The TATA-box-binding protein (TBP) poses a mixed chemical problem: a broad β-sheet face of valines, leucines and phenylalanines, interrupted by asparagines and threonines and edged with basic side chains. A binder has to cover the greasy patches without stranding the polar groups.

The target sequence: METSNITTHPTTVEQAKAFTAPGSLSFPGGAQEFAPLAPNGQVNNQQVANGNGVTPATPAATPGALVGGSGLTPTLQNIVATVNLDCRLDLKTIALHARNAEYNPKRFAAVIMRIREPKTTALIFASGKMVVTGAKSEDDSKLASRKYARIIQKLGFNAKFTDFKIQNIVGSCDIKFPIRLEGLASRHHNFSSYEPELFPGLIYRMIKPKIVLLIFVSGKIVLTGAKVREEIYQAFEMIYPVLQDFRKV

The starting design, a 63-residue helical minibinder: DEEEEEAEEIIRFELRKLRNSESETDKDIGFFFKYFIRLFKDRMSSKELVFEMLALIEVLKKL

Predicted structure:
Amino acid sequence: METSNITTHPTTVEQAKAFTAPGSLSFPGGAQEFAPLAPNGQVNNQQVANGNGVTPATPAATPGALVGGSGLTPTLQNIVATVNLDCRLDLKTIALHARNAEYNPKRFAAVIMRIREPKTTALIFASGKMVVTGAKSEDDSKLASRKYARIIQKLGFNAKFTDFKIQNIVGSCDIKFPIRLEGLASRHHNFSSYEPELFPGLIYRMIKPKIVLLIFVSGKIVLTGAKVREEIYQAFEMIYPVLQDFRKV
Amino acid sequence: DEEEEEAEEIIRFELRKLRNSESETDKDIGFFFKYFIRLFKDRMSSKELVFEMLALIEVLKKL
Repeated sequence: METSNITTHPTTVEQAKAFTAPGSLSFPGGAQEFAPLAPNGQVNNQQVANGNGVTPATPAATPGALVGGSGLTPTLQNIVATVNLDCRLDLKTIALHARNAEYNPKRFAAVIMRIREPKTTALIFASGKMVVTGAKSEDDSKLASRKYARIIQKLGFNAKFTDFKIQNIVGSCDIKFPIRLEGLASRHHNFSSYEPELFPGLIYRMIKPKIVLLIFVSGKIVLTGAKVREEIYQAFEMIYPVLQDFRKV
Repeated sequence: DEEEEEAEEIIRFELRKLRNSESETDKDIGFFFKYFIRLFKDRMSSKELVFEMLALIEVLKKL
């Protein structure tokens, strides 16, 4: 009986034990000294080298923009952050007096609060710890977190805004072509978990940057586990040539 | 500790919401997170798993 890796009623689930091996050279394109792709010279090189424009103009290098060799930039989709309000909270009081707050201690030990701008959700604990989700940029995540702290202050608590930390950034990209997931999983078996009868996507555990990718047959890619947005961009640029190698005809 | 207990409570709450939803997409996402947690429980703390779950739920609904 497979115990720790299977929690559902699987038919042919393969657990991705391939991520059990720690390694700094898990992916050759991950060498840190190779970040010159970030200066965007490769994008200009493609235009110059290919002469793809019927216009012979040589474009200037993209000034500081991070458009990698793929020509695609993942979209940031969600950010999870934490804040310490640094005071104990009476959650029943918060639920009674705050608009757009839910609290059912029989089901969940936190107040669930929402604001519309930035559109986010906060989980607020009696310890004063707060988790904020739903923002699509780092600035919006911090802005929303401050607004929640202010709401708690206005209710009479001695809440402070401390230890704000971005804990996870999720991005996505649609590469617009389908992918042979079984082939990818076979060649990259040490990094891949693919069991389509349980989950239609391939779970790819990139070691450097440390990013988990969800790769779908459709060409939709989800990237998660980043602490800074650059990890999303870097992971996408590293996976893109692999995806091209397995383009489904 | 208190942070780990809070994290585990978040995981249970979110999985229960997905399991009890009338949406087949939400049930499929719940299945995914049970699988994801089993894959990563020896590699991620409960806090890290919470942060992955909270970050992914709404993104996966859009797929």

All structures and outcomes here come from computation, not experiment. Edited positions belong to the binder, and target residues are marked as TBP's.

## Positions 54 and 56

With lysine in place of Leu54 and phenylalanine in place of Leu56, predicted affinity is far lower. The leucines rest against TBP's Leu123 and Thr133, and Val170 and Thr224, respectively. The mutant cannot be placed reliably, so buried charge and crowding are only plausible explanations.

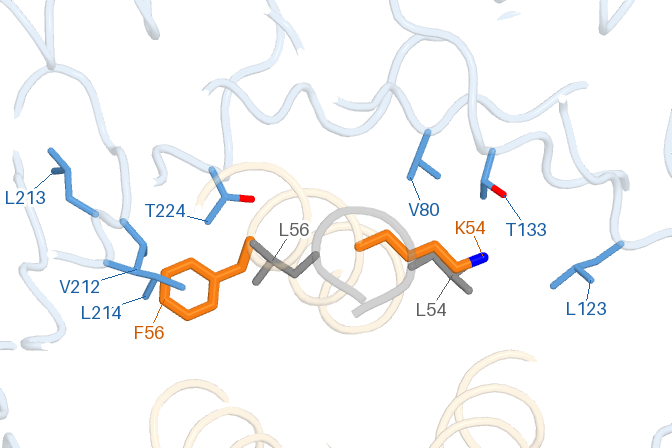
Lys54 and Phe56 overlaid on the earlier pose near TBP's Leu123, Thr133 and Thr224, with old side chains gray, new ones orange and target residues blue. Each close-up shows one of several predicted models, with close polar atoms joined by dashes; the discussion ignores those that don't recur across predictions.

## Positions 13 and 54

When leucine in place of Phe13 and methionine in place of Leu54 enter the working design, still the starting sequence, modelled binding weakens. Leu13 keeps TBP's Phe108 but loses its Ile112. Met54 adds TBP's Val131, yet the binder shifts and its first helix sheds further contacts.

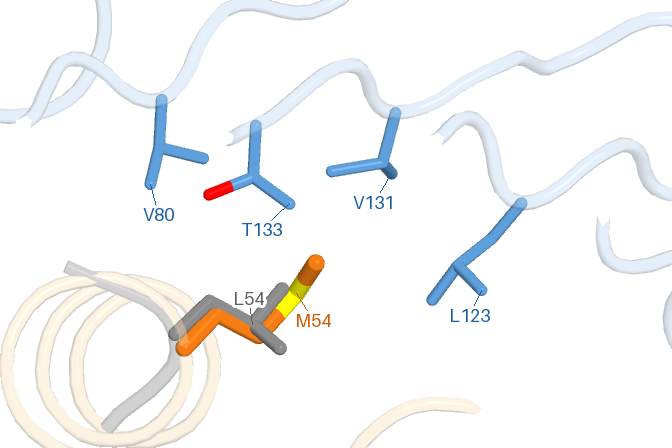
Methionine in place of Leu54, beside TBP's Leu123, Val131 and Thr133.

## Positions 39 and 55

Aspartate in place of Leu39, with arginine in place of Ala55, is predicted to be strongly destabilizing for binding. Leu39 meets TBP's Ser193, and Ala55 sits against TBP's Asn78 and Asn168, where arginine probably lacks room. No dependable pose emerges to confirm that.

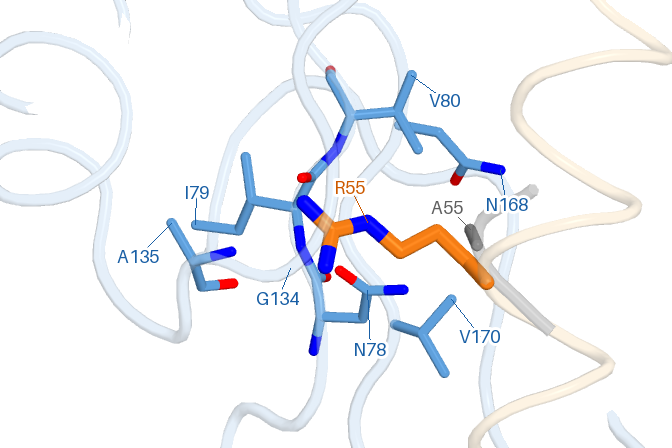
Arginine in place of Ala55, overlaid on the earlier pose near TBP's Asn78 and Asn168.

## Positions 13 and 16

The computed outcome for methionine in place of Phe13 and serine in place of Arg16 is a wash, and the working design stays. Contact with TBP's Ile112 goes, as does a hydrogen bond to its Arg107 backbone, suggesting neither is essential.

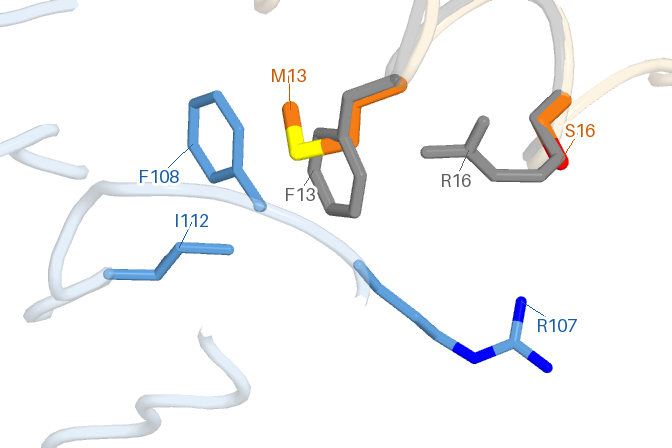
The edits to Met13 and Ser16, with TBP's Arg107, Phe108 and Ile112.

## Positions 51 and 62

With tyrosine in place of Phe51 and asparagine in place of Lys62, predicted affinity is far higher, and both edits carry forward. The ring keeps the same partners, TBP's Val80, Thr82 and Gln167. Asn62 makes no lasting contact but removes a positive charge near TBP's Lys136, while binder Leu63 gains TBP's Val222. Relieved repulsion may contribute, though the edits cannot be separated.

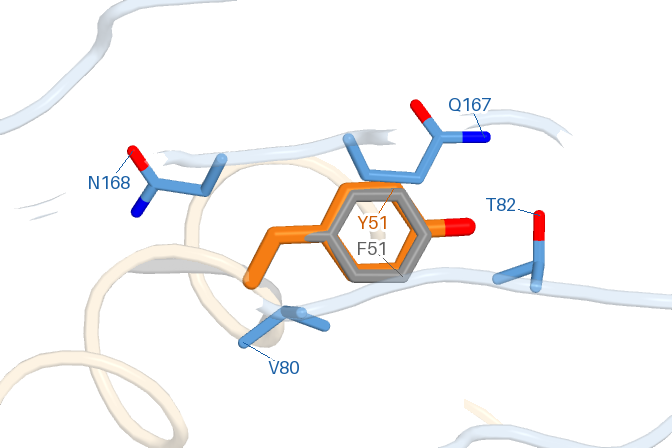
Tyrosine in place of Phe51, with TBP's Val80, Thr82, Gln167 and Asn168.

## Positions 10 and 59

Putting valine in place of Ile10 and isoleucine in place of Val59 weakens modelled binding. Both positions keep their partners, and Ile59 adds TBP's Gln77 as the binder shifts. The contacts do not explain the loss.

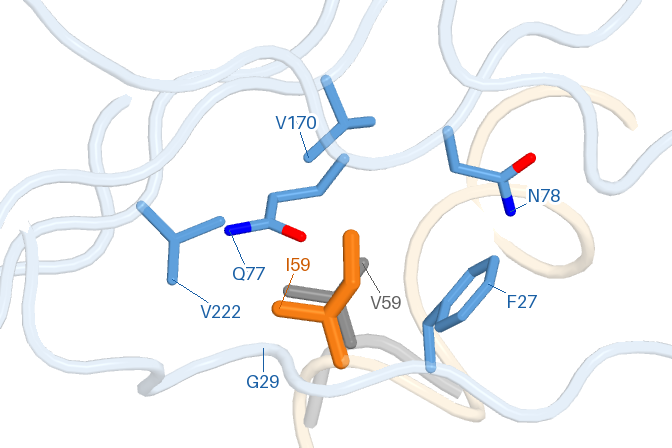
Isoleucine in place of Val59 near TBP's Gln77, Val170 and Val222, with the old binder overlaid on the new pose.

## Positions 9 and 16

Arginine in place of Glu9, with histidine in place of Arg16, is computed to destabilize binding severely. Glu9 lies against TBP's Phe108 and hydrogen-bonds to its Ala109 backbone; Arg9 merely grazes that ring, and His16 finds no regular partner. Since serine was tolerated at 16, I suspect position 9, though histidine may behave differently.

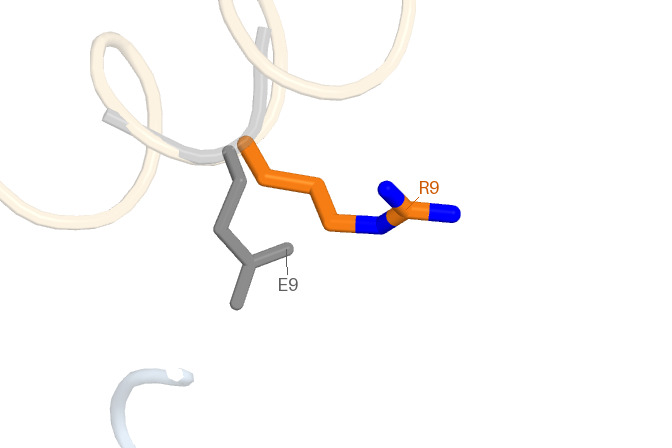
Arginine in place of Glu9, with the old binder overlaid on the new pose.

## Positions 17 and 55

Against the working design, glutamate in place of Lys17 and glycine in place of Ala55 bring a predicted gain, and both are kept. Neither residue at 17 holds a steady contact here. Gly55 gives up TBP's Asn168 but retains the backbone hydrogen bond to its Asn78. An easier fit or a better charge balance could be responsible.

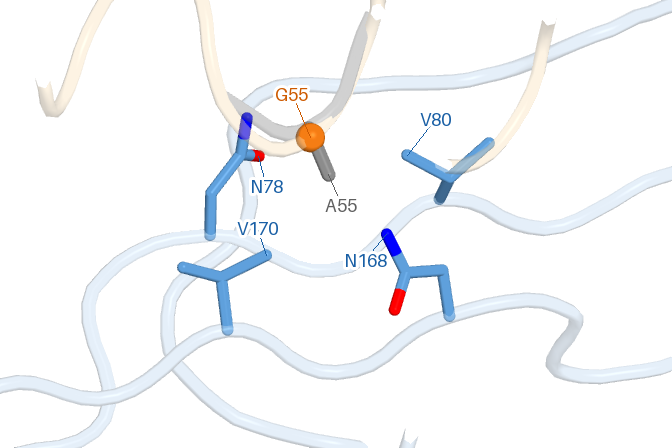
Glycine in place of Ala55, between TBP's Asn78 and Asn168.

## Positions 13 and 60

With tyrosine in place of Phe13 and glutamate in place of Leu60, expected affinity is much lower. Tyr13 keeps the ring's contacts. Glu60 loses leucine's light touch on TBP's Phe19, Leu214 and Phe216, and binder Leu63 comes away too. A carboxylate probably suits this oily patch poorly.

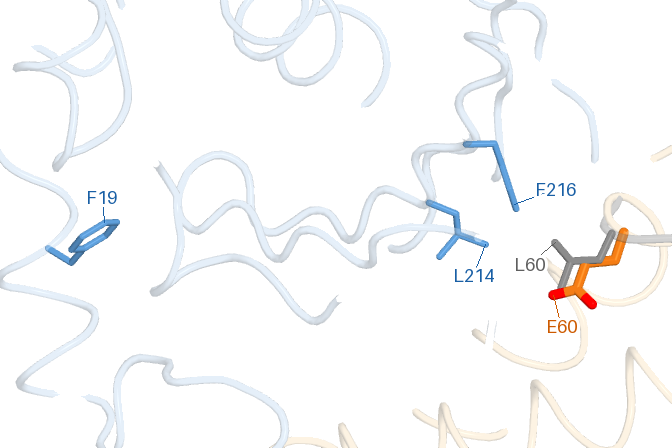
Glutamate in place of Leu60, with TBP's Phe19, Leu214 and Phe216.

## Positions 3 and 39

Introducing arginine in place of Glu3 and phenylalanine in place of Leu39 greatly weakens predicted binding. Arg3 forfeits a salt bridge to TBP's Lys129. Phe39 adds TBP's Ile203, but the pose moves, so either reversed charge or extra bulk could be the cost.

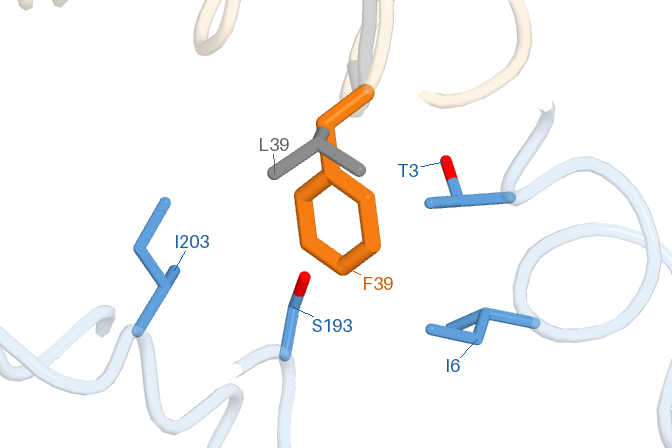
Phenylalanine in place of Leu39, near TBP's Ser193 and Ile203.

## Positions 6 and 60

Proline in place of Glu6, with histidine in place of Leu60, is heavily destabilizing for the modelled complex. Pro6 still meets TBP's Phe125 but loses the hydrogen bond to its Ser127, and may distort the helix. Of leucine's hydrophobic neighbours, His60 engages only TBP's Phe19.

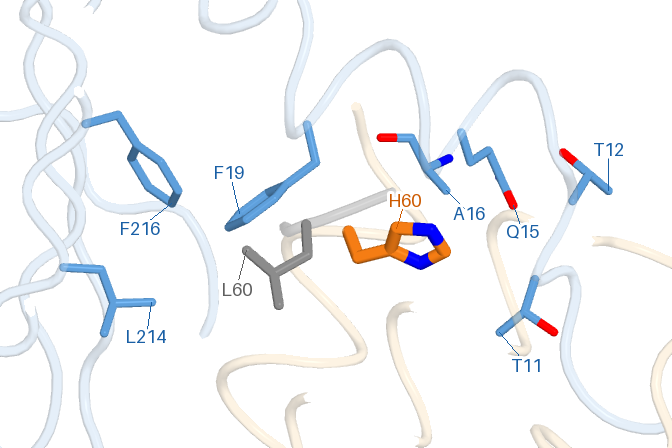
Histidine in place of Leu60, with TBP's Phe19, Leu214 and Phe216.

## Positions 3 and 51

The predicted outcome for methionine in place of Glu3 and arginine in place of Tyr51 is a large loss. Met3 touches TBP's Lys129 without the salt bridge. Arg51 hydrogen-bonds to TBP's Gln167 but leaves its Val80 and Thr82 and brings positive charge near its Lys227, probably a poor trade.

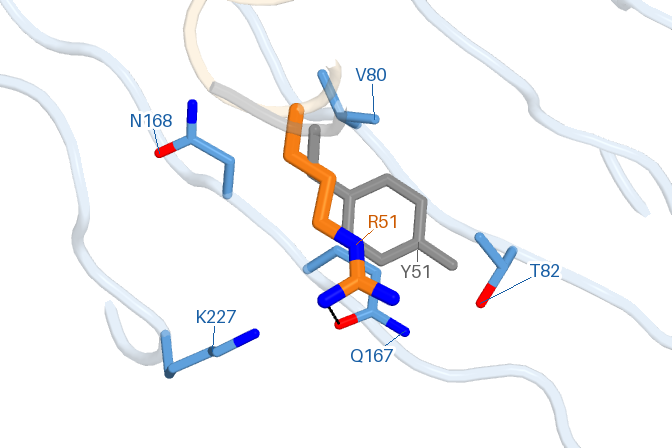
Arginine in place of Tyr51, with TBP's Val80, Gln167 and Lys227.

## Positions 9 and 51

With aspartate in place of Glu9 and phenylalanine in place of Tyr51, computed affinity is lower. Asp9 loses the hydrogen bond to TBP's Ala109 backbone, perhaps for lack of reach. Phe51 keeps tyrosine's partners, so the visible local damage is at position 9, though the pose also shifts.

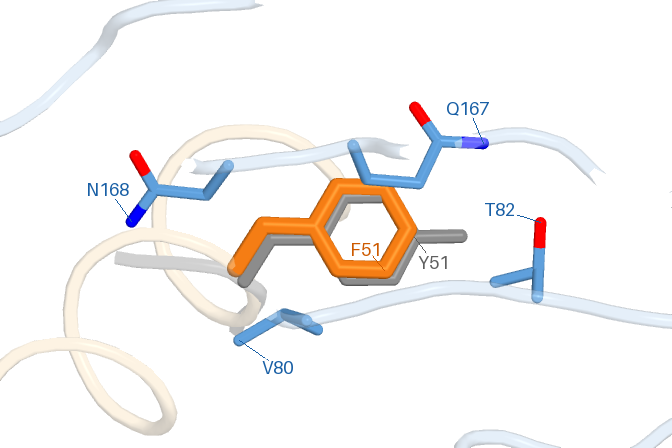
Phenylalanine in place of Tyr51, with TBP's Val80, Thr82 and Gln167.

## Positions 2 and 52

When isoleucine in place of Glu2 and glutamine in place of Glu52 enter the working design, predicted binding improves, and both stay. Ile2 trades a salt bridge with TBP's Arg88 for nonpolar contact with its Val131. Gln52 keeps the hydrogen bond to TBP's Thr224 and now nestles against it, perhaps because an amide is cheaper to bury than a carboxylate.

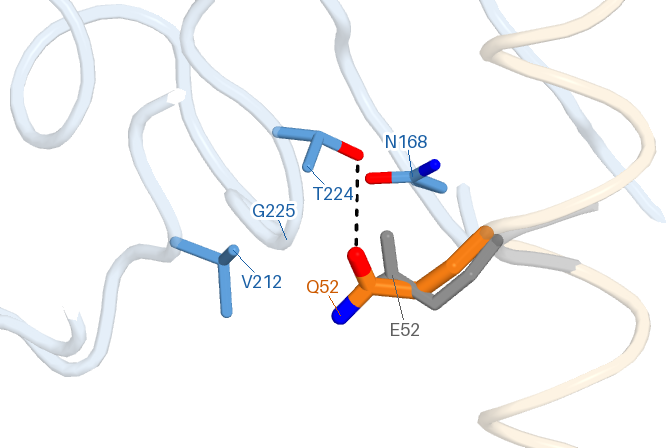
Glutamine in place of Glu52, near TBP's Asn168 and Thr224.

## Positions 43 and 51

Glutamate in place of Arg43, with phenylalanine in place of Tyr51, is about neutral for modelled binding and is not adopted. Glu43 turns a like-charge encounter with TBP's Arg205 into a salt bridge, while the ring's contacts persist. Either the bridge is worth little, or the lost hydroxyl or shifted pose offsets it.

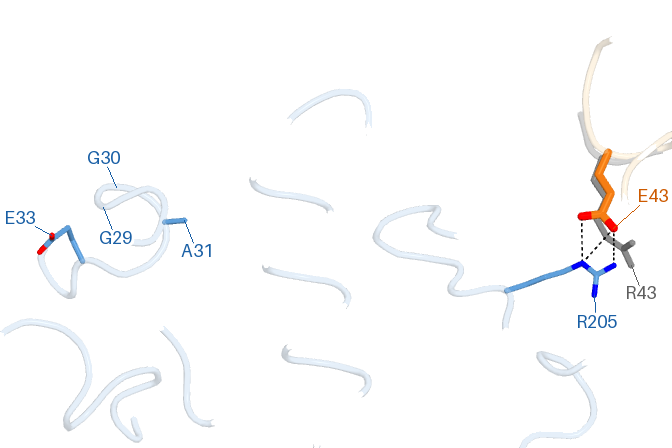
Glutamate in place of Arg43, near TBP's Glu33 and Arg205.

## What the target favors

The best design carries Ile2, Glu17, Tyr51, Gln52, Gly55 and Asn62, and is predicted to bind far better than the start: DIEEEEAEEIIRFELRELRNSESETDKDIGFFFKYFIRLFKDRMSSKELVYQMLGLIEVLKNL

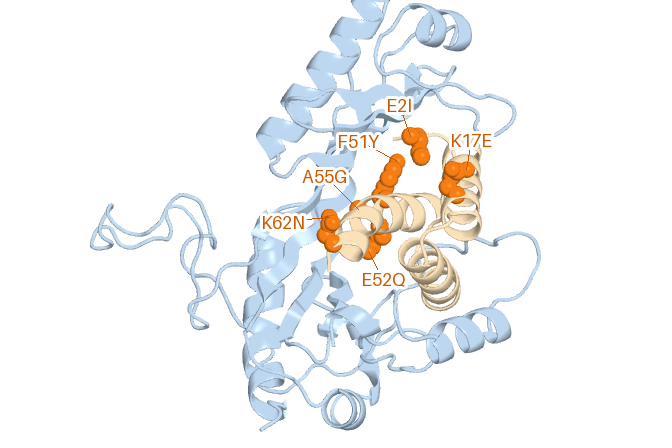
The final complex, with TBP pale blue, the binder pale orange and side chains changed from the start as orange spheres.

Because edits came in pairs, lessons about single positions are inferences. The predictions favor broad hydrophobic coverage: binder Ile10 and Phe13 around TBP's Phe108, binder Phe32, Tyr35 and Phe40 across TBP's Phe199 and Ile203, and binder Val59 and Leu63 by TBP's Val222. The third helix does best with an aromatic ring at 51, a neutral amide at 52, minimal bulk at 55 and leucines at 54, 56 and 60.

At the edges, they favor a nonpolar residue at 2, no positive charge at 62, and glutamates at 3, 6, 9 and 17, the last pairing with TBP's Arg107 in the final model. They disfavor charge at 51, 54, 55 or 60, proline at 6, and shortening or reversing the charge of Glu9. An added contact or salt bridge alone does not ensure better predicted binding.